Designing a minibinder against a HEAT repeat protein from Sediminitomix flava

The surface that the binder covers on this HEAT repeat protein from Sediminitomix flava offers two exposed strand edges, with hydrophobic and acidic side chains on and around them. The 78-residue minibinder pairs a strand with each edge and lays helices against the neighbouring side chains. All structures and outcomes here are computed predictions, and none comes from an assay.

Target sequence: MILSTHSNAQNDSIVLEIIEYDVDAEEFQIDRENMKATGLVGFGCSYDGMSSDEVMSLENLIWDKRFNEIALLLNSKNTANRFLSVITIEKLIEEGLYSANESELETIEDNYKSNLYTNTCSGCTFFEKASLQELLNSDNEHLIRRQAILWLKQRINRKFIRSVKKNRK

Starting binder: MELTIIFEGFIDKSEEEIKRSFDEKYDQVVKSYKLSPEMAEVFREGLDYVFDRMIELKAEGSEAWRNRRFAITLRNLN

Predicted complex (target, then binder):
Amino acid sequence: MILSTHSNAQNDSIVLEIIEYDVDAEEFQIDRENMKATGLVGFGCSYDGMSSDEVMSLENLIWDKRFNEIALLLNSKNTANRFLSVITIEKLIEEGLYSANESELETIEDNYKSNLYTNTCSGCTFFEKASLQELLNSDNEHLIRRQAILWLKQRINRKFIRSVKKNRK
Amino acid sequence: MELTIIFEGFIDKSEEEIKRSFDEKYDQVVKSYKLSPEMAEVFREGLDYVFDRMIELKAEGSEAWRNRRFAITLRNLN
């Protein structure tokens, strides 16, 4: 149930809206189709500190060296998968582990311009929605981008890179 | 630009812990999204409002406090 709404209209171009609601209210409905499409980018969420389902699934694809399947996620209906696949494919290209074709490179560029939103989380206290454009174009001062950089460094580390290159010989 | 922040998980935190968390979130958001001075001022006002409401609810007791959630949406319509 939405209990109150507070807004500040000091500037016509800047709008602040505050919604106070009861967690068990059924009238404040998150559209389940939009939740599936928006997804969740989290590298340590909730009280148990687990990564989001999207992050864990992509970790499995990286571990199994299924890079072509990661590239398919560049067009995912799930925005979290779009974000995670873009940054992962870029890292794989940088390390010489993946050669993106022209269509995949165009899709990456399209994602950098996208207004699609994903949910993000860091810890159990604050959850944010962020557009794909904002997350991908942010620098290392953005908390989620910093966490993503560290995550990629851990998952696509020197041992992993050597393993991929050795198997190709 | 549109930013939405949902506040939860403060049930067992002291007023001082909540204040510190809000100050840290302010700095984090201003930096992460490169908010203009005008946007940052509006966002600070929103955080202060939510903080004051949380402290009021905390004083009222556990039922009012445990089930209440807040969302701040900050939009630049340009």

The binder's first strand runs along target Thr125 to Lys129, and its second along target Ser13 to Tyr21. Below, residues belong to the binder unless marked as the target's.

1. Q: Would p.Met39Ser be expected to help or hurt the interaction? A: Hurt. Met39, in the second helix, rests against target Ile14, and the mutant cannot be placed reliably on the target. A polar residue with weak helix preference may suit this spot poorly. The starting design stays.

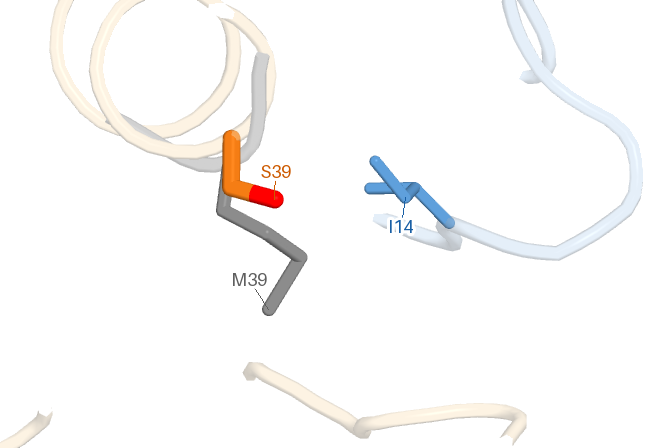
Close-up of p.Met39Ser laid onto the earlier pose, with the old side chain gray, the new one orange and target Ile14 blue. Only one of the repeated predictions is pictured each time, with dashes for its possible hydrogen bonds; some don't hold up in repeat predictions, and the text doesn't count them.

2. Q: Tighter or looser predicted binding after p.Lys25Val + p.Ser32Leu? A: Looser. In the first helix, Lys25 forms a salt bridge with target Glu128, and Ser32 hydrogen-bonds to the backbone of target Leu143. The hydrophobic replacements can do neither. The binder shifts, also breaking the Tyr33 hydrogen bond to target Glu128 and the Lys34 salt bridge to target Asp139. Either substitution could be responsible.

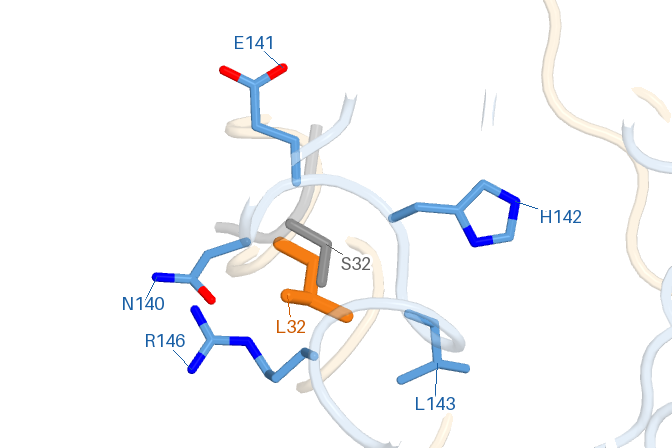
The p.Ser32Leu substitution near target Glu141, His142 and Leu143.

3. Q: Is the modelled effect of p.Ala71Phe on affinity enhancing, neutral or detrimental? A: Enhancing. This second-strand position keeps its backbone hydrogen bond to target Ile19, while the new ring reaches target Tyr21 and Phe28. It probably covers an aromatic patch that alanine is too short to use. This mutant becomes the best design so far.

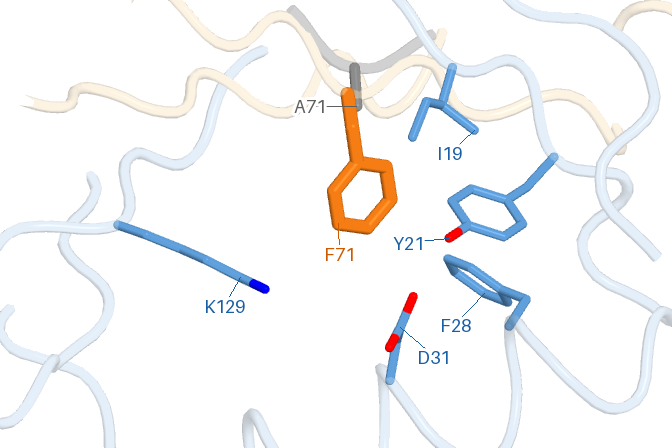
The p.Ala71Phe substitution with target Ile19, Tyr21 and Phe28.

4. Q: How does p.Ile5Ala alter predicted recognition of the target? A: Recognition worsens greatly. Ile5, in the first strand, lies against target Phe126 and Glu128, and with alanine no dependable binding arrangement emerges. Both hydrophobic bulk and isoleucine's preference for strands may be missed.

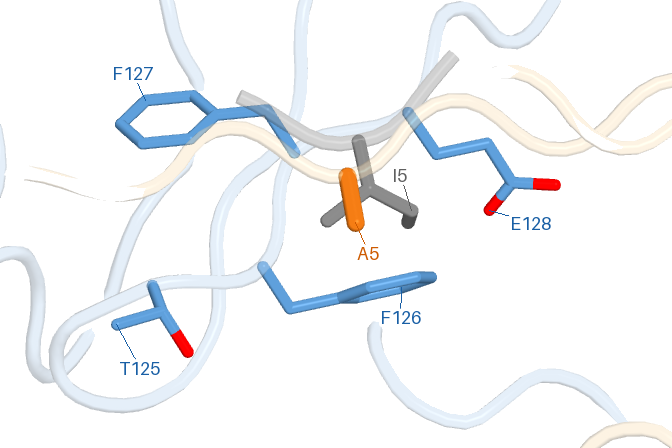
The p.Ile5Ala substitution beside target Phe126 and Glu128.

5. Q: What's the verdict on p.Arg68Tyr? A: Unfavourable, with much weaker predicted binding. Arg68, in the second strand, touches target Leu3 and forms a salt bridge with target Glu20. Tyrosine cannot supply that charge, which may be why the mutant's placement is uncertain.

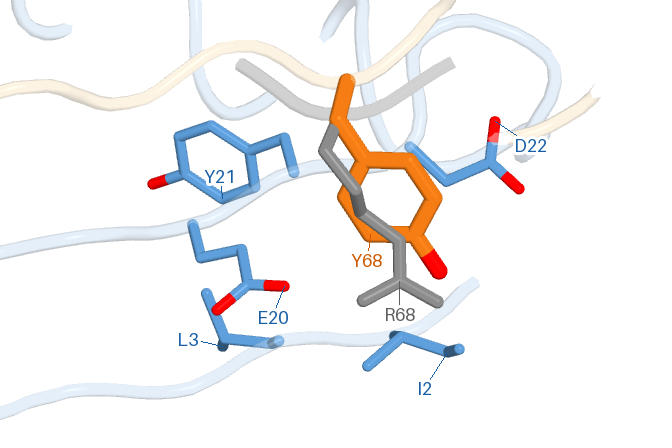
The p.Arg68Tyr substitution near target Leu3, Glu20 and Asp22.

6. Q: Does p.Phe10Gln + p.Thr73Tyr leave computed binding better or worse than in the best design so far? A: Far worse. Loop residue 10 still touches target Thr125, and Tyr73 keeps the strand pairing while adding packing against target Val15 and Glu17. However, Arg69 and Phe71 both lose target Phe28. Disturbing that aromatic patch may outweigh the gains, though neither substitution can be singled out.

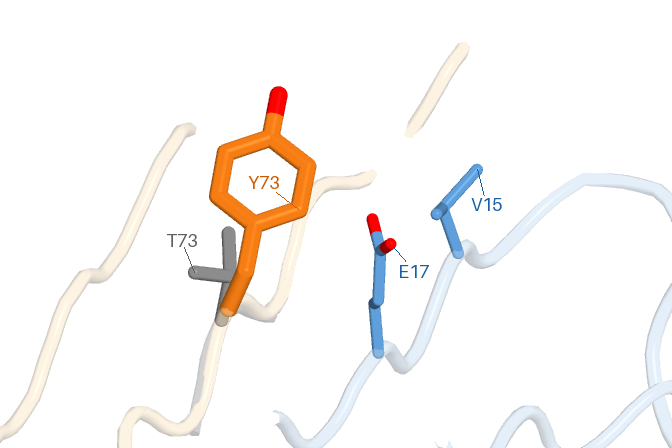
The p.Thr73Tyr substitution with target Val15 and Glu17.

7. Q: Would p.Leu57Tyr help or hurt the modelled interaction? A: Hurt, and badly. Leu57, in the second helix, only grazes target Glu20, whereas tyrosine packs against it and adds a hydrogen bond. Elsewhere, packing is lost between Phe7 and target Thr125 and between Lys25 and target Glu128. These contacts do not clearly explain so large a drop.

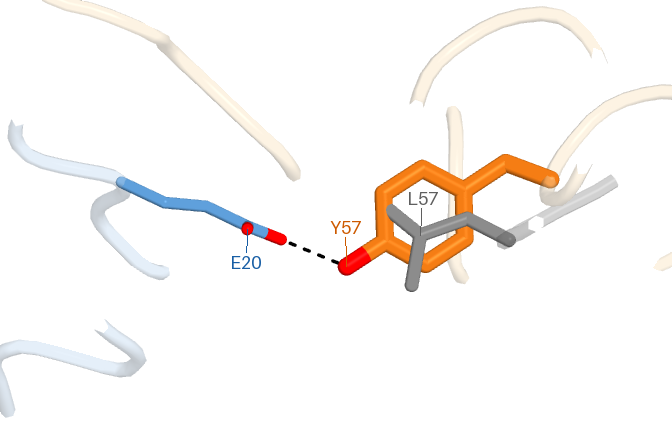
The p.Leu57Tyr substitution beside target Glu20.

8. Q: Should we expect tighter or looser binding after p.Ser21Ala + p.Asp52Asn? A: Tighter. Position 21, in the first helix, brushes target Phe126 before and after, while position 52, in the second, has no lasting target contact. Glu8 gains a salt bridge to target Arg32. Alanine may steady its helix, or shedding a negative charge may suit this acidic surface. Both substitutions are carried forward.

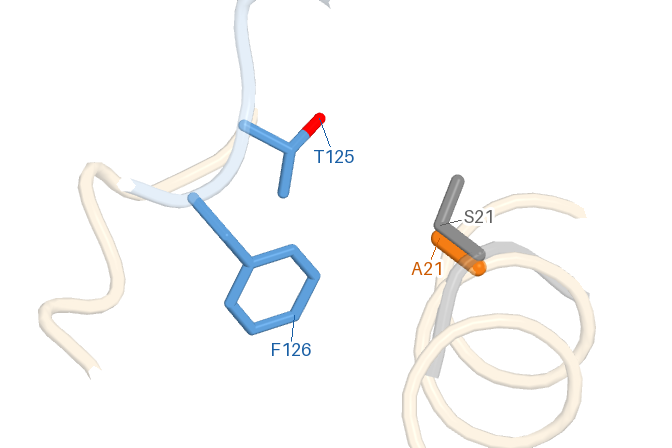
The p.Ser21Ala substitution near target Thr125 and Phe126.

9. Q: Is p.Arg75Glu enhancing, neutral or detrimental for predicted affinity? A: Detrimental. The second strand's backbone bond to target Val15 survives, while on the first strand Glu2 replaces Thr4 as the partner of target Lys129. Arg75 pairs with target Glu17 in the starting design, so glutamate here may meet repulsion.

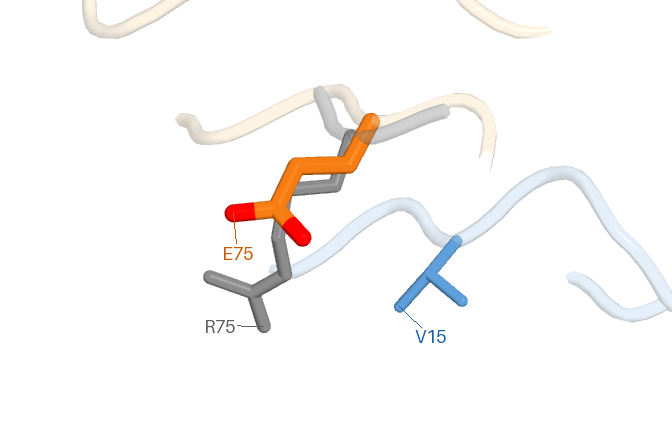
The p.Arg75Glu substitution with target Val15.

10. Q: How does p.Met39Ala change modelled recognition of the target? A: Recognition improves. Alanine hardly reaches target Ile14, but Met1 now meets target Glu134 and Asn76 bonds to the backbone of target Ser13, as some second-helix contacts disappear. Methionine's bulk is evidently dispensable, and alanine may succeed where serine fails because it is nonpolar and favours helices. The substitution is kept.

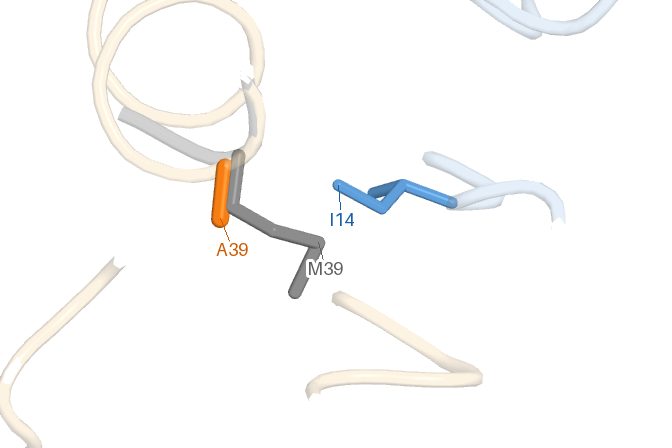
The p.Met39Ala substitution beside target Ile14.

11. Q: What's the verdict on p.Trp65Leu? A: Unfavourable, with far weaker computed binding. Neither side chain at this third-helix position makes sustained contact with the target, and the small rearrangements elsewhere offer no clear explanation. Tryptophan may support the binder's own fold.

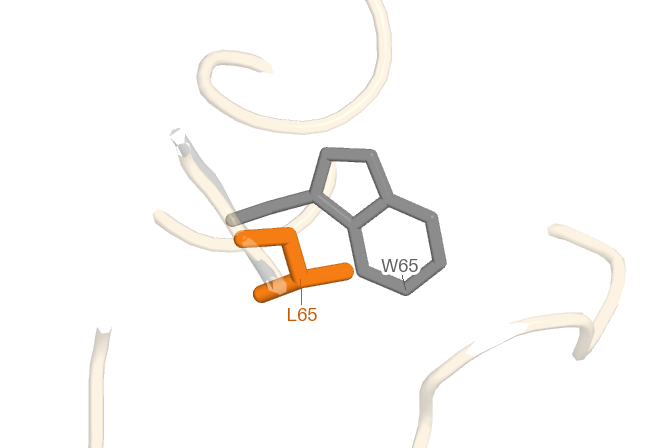
The p.Trp65Leu substitution, with no target residue close enough to draw.

12. Q: Is predicted binding better or worse with p.Glu24Lys than in the best design so far? A: Neither; it looks about equal. This first-helix position stays off the target with either charge, which probably explains the tolerance, although Gln28 loses its hydrogen bond to target Glu128. Glu24 stays.

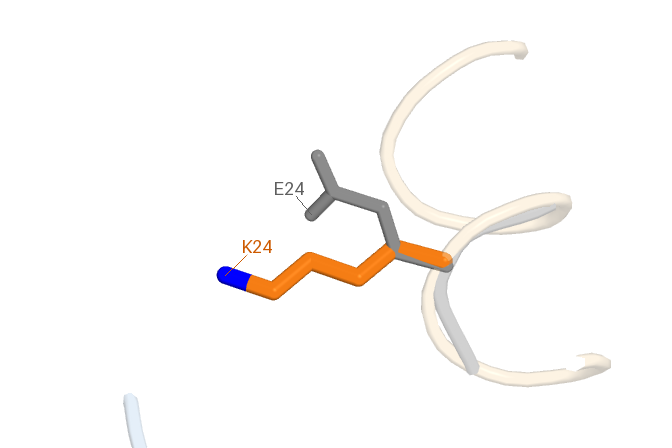
The p.Glu24Lys substitution, with no target residue near enough to show.

13. Q: Would p.Arg68Lys + p.Phe71Leu help or hurt the predicted interaction? A: Hurt, severely. Lys68 keeps the salt bridge to target Glu20 and adds one to target Asp22. Leu71 leans on target Ile19, giving up the ring's contacts with target Tyr21, Phe28 and Asp31. Lost aromatic packing is a plausible cause, but the two second-strand substitutions are not tested separately.

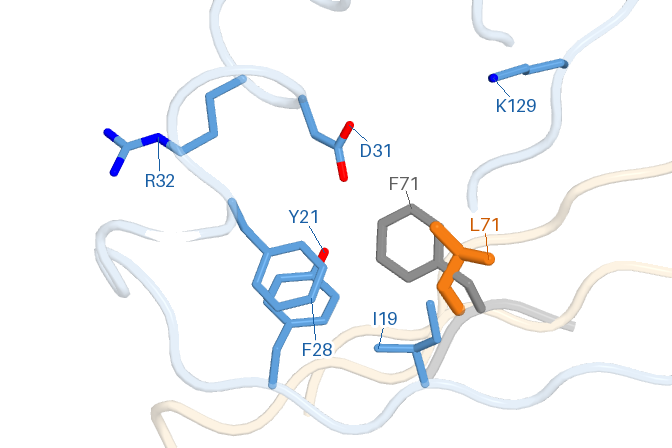
The p.Phe71Leu substitution with target Ile19, Tyr21, Phe28 and Asp31.

14. Q: Tighter or looser modelled binding after p.Ile5Asn? A: Much looser. With asparagine replacing the side chain that sits against target Phe126 and Glu128, the binder finds no convincing position. Together with the alanine mutant, this suggests that the first strand needs a sizeable hydrophobic residue here.

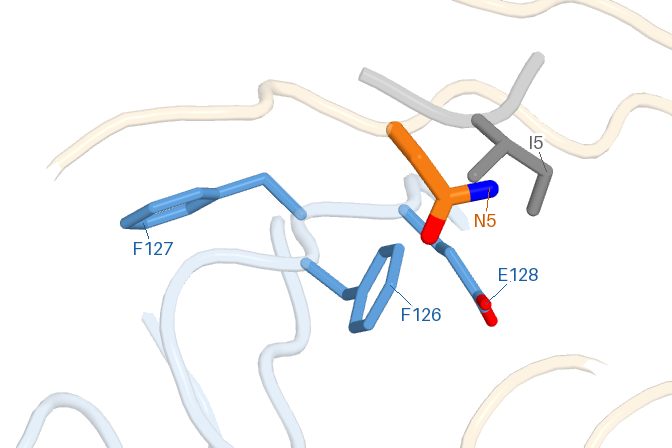
The p.Ile5Asn substitution near target Phe126, Phe127 and Glu128.

15. Q: For computed affinity, is p.Glu8Asp + p.Asn76Asp enhancing, neutral or detrimental? A: Strongly detrimental. In its loop, the shorter Asp8 keeps the backbone bond to target Thr125 but loses the salt bridge to target Arg32 and packing against target Thr125 and Phe127. In the second strand, Asp76 loses the hydrogen bond to target Ser13, perhaps because it lacks asparagine's donor group. Either loss may matter.

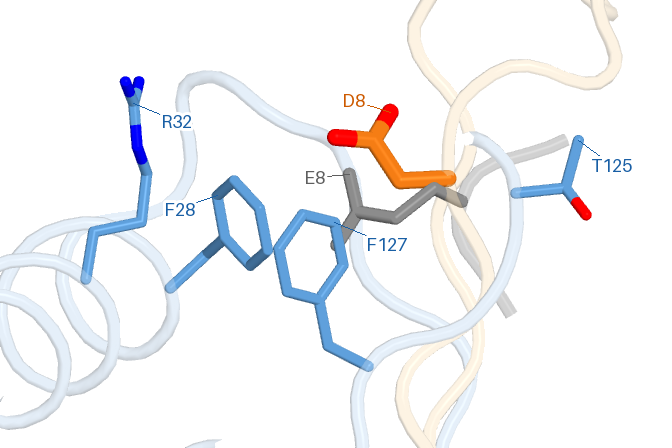
The p.Glu8Asp substitution with target Arg32, Thr125 and Phe127.

16. Q: How does p.Glu45Ser affect predicted recognition? A: Recognition is essentially unchanged. Glu45, in the second helix, hydrogen-bonds to target His6, whereas serine merely skims target Leu16. That bond seems to contribute little. The substitution is not kept.

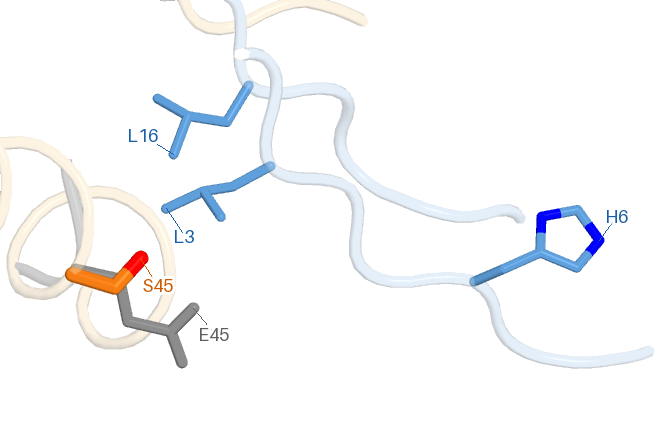
The p.Glu45Ser substitution near target Leu3, His6 and Leu16.

17. Q: What's the verdict on p.Lys25Asn + p.Tyr33Trp? A: Unfavourable, with much weaker binding expected. From the first helix, Lys25 pairs with target Glu128, and Tyr33 hydrogen-bonds to target Glu128 and His142. The mutant yields no trustworthy complex. Removing both the charge and the hydroxyl probably dismantles this network, though their separate shares are unknown.

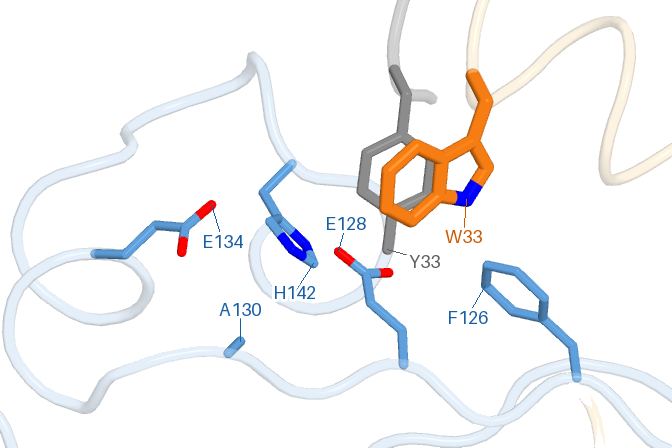
The p.Tyr33Trp substitution with target Glu128, Glu134 and His142.

18. Q: Does p.Ser32Tyr leave modelled binding better or worse than in the best design so far? A: Far worse. Ser32 tucks against target His142 and bonds to the backbone of target Leu143, while the mutant's docking is unresolved. Space here appears limited, which also fits the earlier mutant containing Leu32.

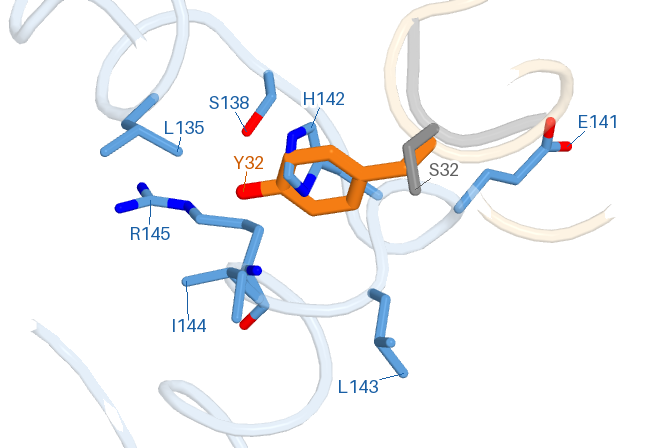
The p.Ser32Tyr substitution laid onto the earlier pose, near target Glu141, His142 and Leu143.

The best design overall carries p.Ser21Ala + p.Met39Ala + p.Asp52Asn + p.Ala71Phe. It is predicted to bind far better than the start, with a confidently modelled interface.

Final binder: MELTIIFEGFIDKSEEEIKRAFDEKYDQVVKSYKLSPEAAEVFREGLDYVFNRMIELKAEGSEAWRNRRFFITLRNLN

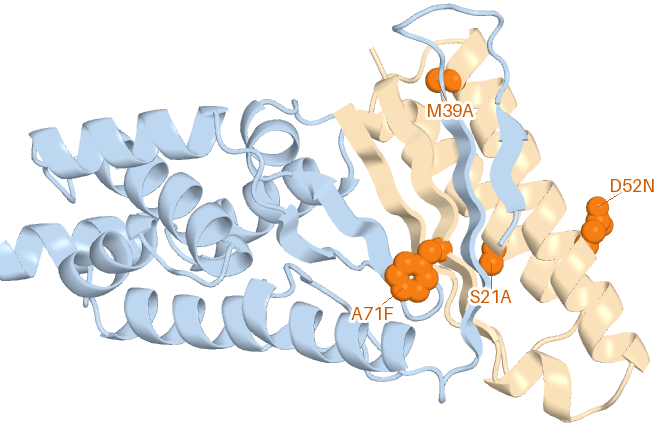
The whole final complex, with the target pale blue, the binder pale orange and side chains that differ from the start as orange spheres.

What does this target want from a binder? The predictions favour backbone pairing along both strand edges, supported by hydrophobic Ile5 against target Phe126, aromatic Phe71 against target Tyr21 and Phe28, and positive Arg68 beside target Glu20. They also favour a small hydrogen-bonding residue at 32 and alanine at 39. Paired substitutions suggest, less directly, keeping Lys25 and Tyr33 around target Glu128, Glu8 within reach of target Arg32, Asn76 beside target Ser13, and Ala21 together with Asn52.

The predictions disfavour small or polar residues at 5, bulk at 32, serine at 39, tyrosine at 57 or 68, glutamate at 75, and leucine in place of Trp65, even though that residue lies off the interface. Positions 24 and 45 tolerate the substitutions tried. Several mutants gain contacts and still fare worse, so each new contact has to be weighed against the rest of the interface.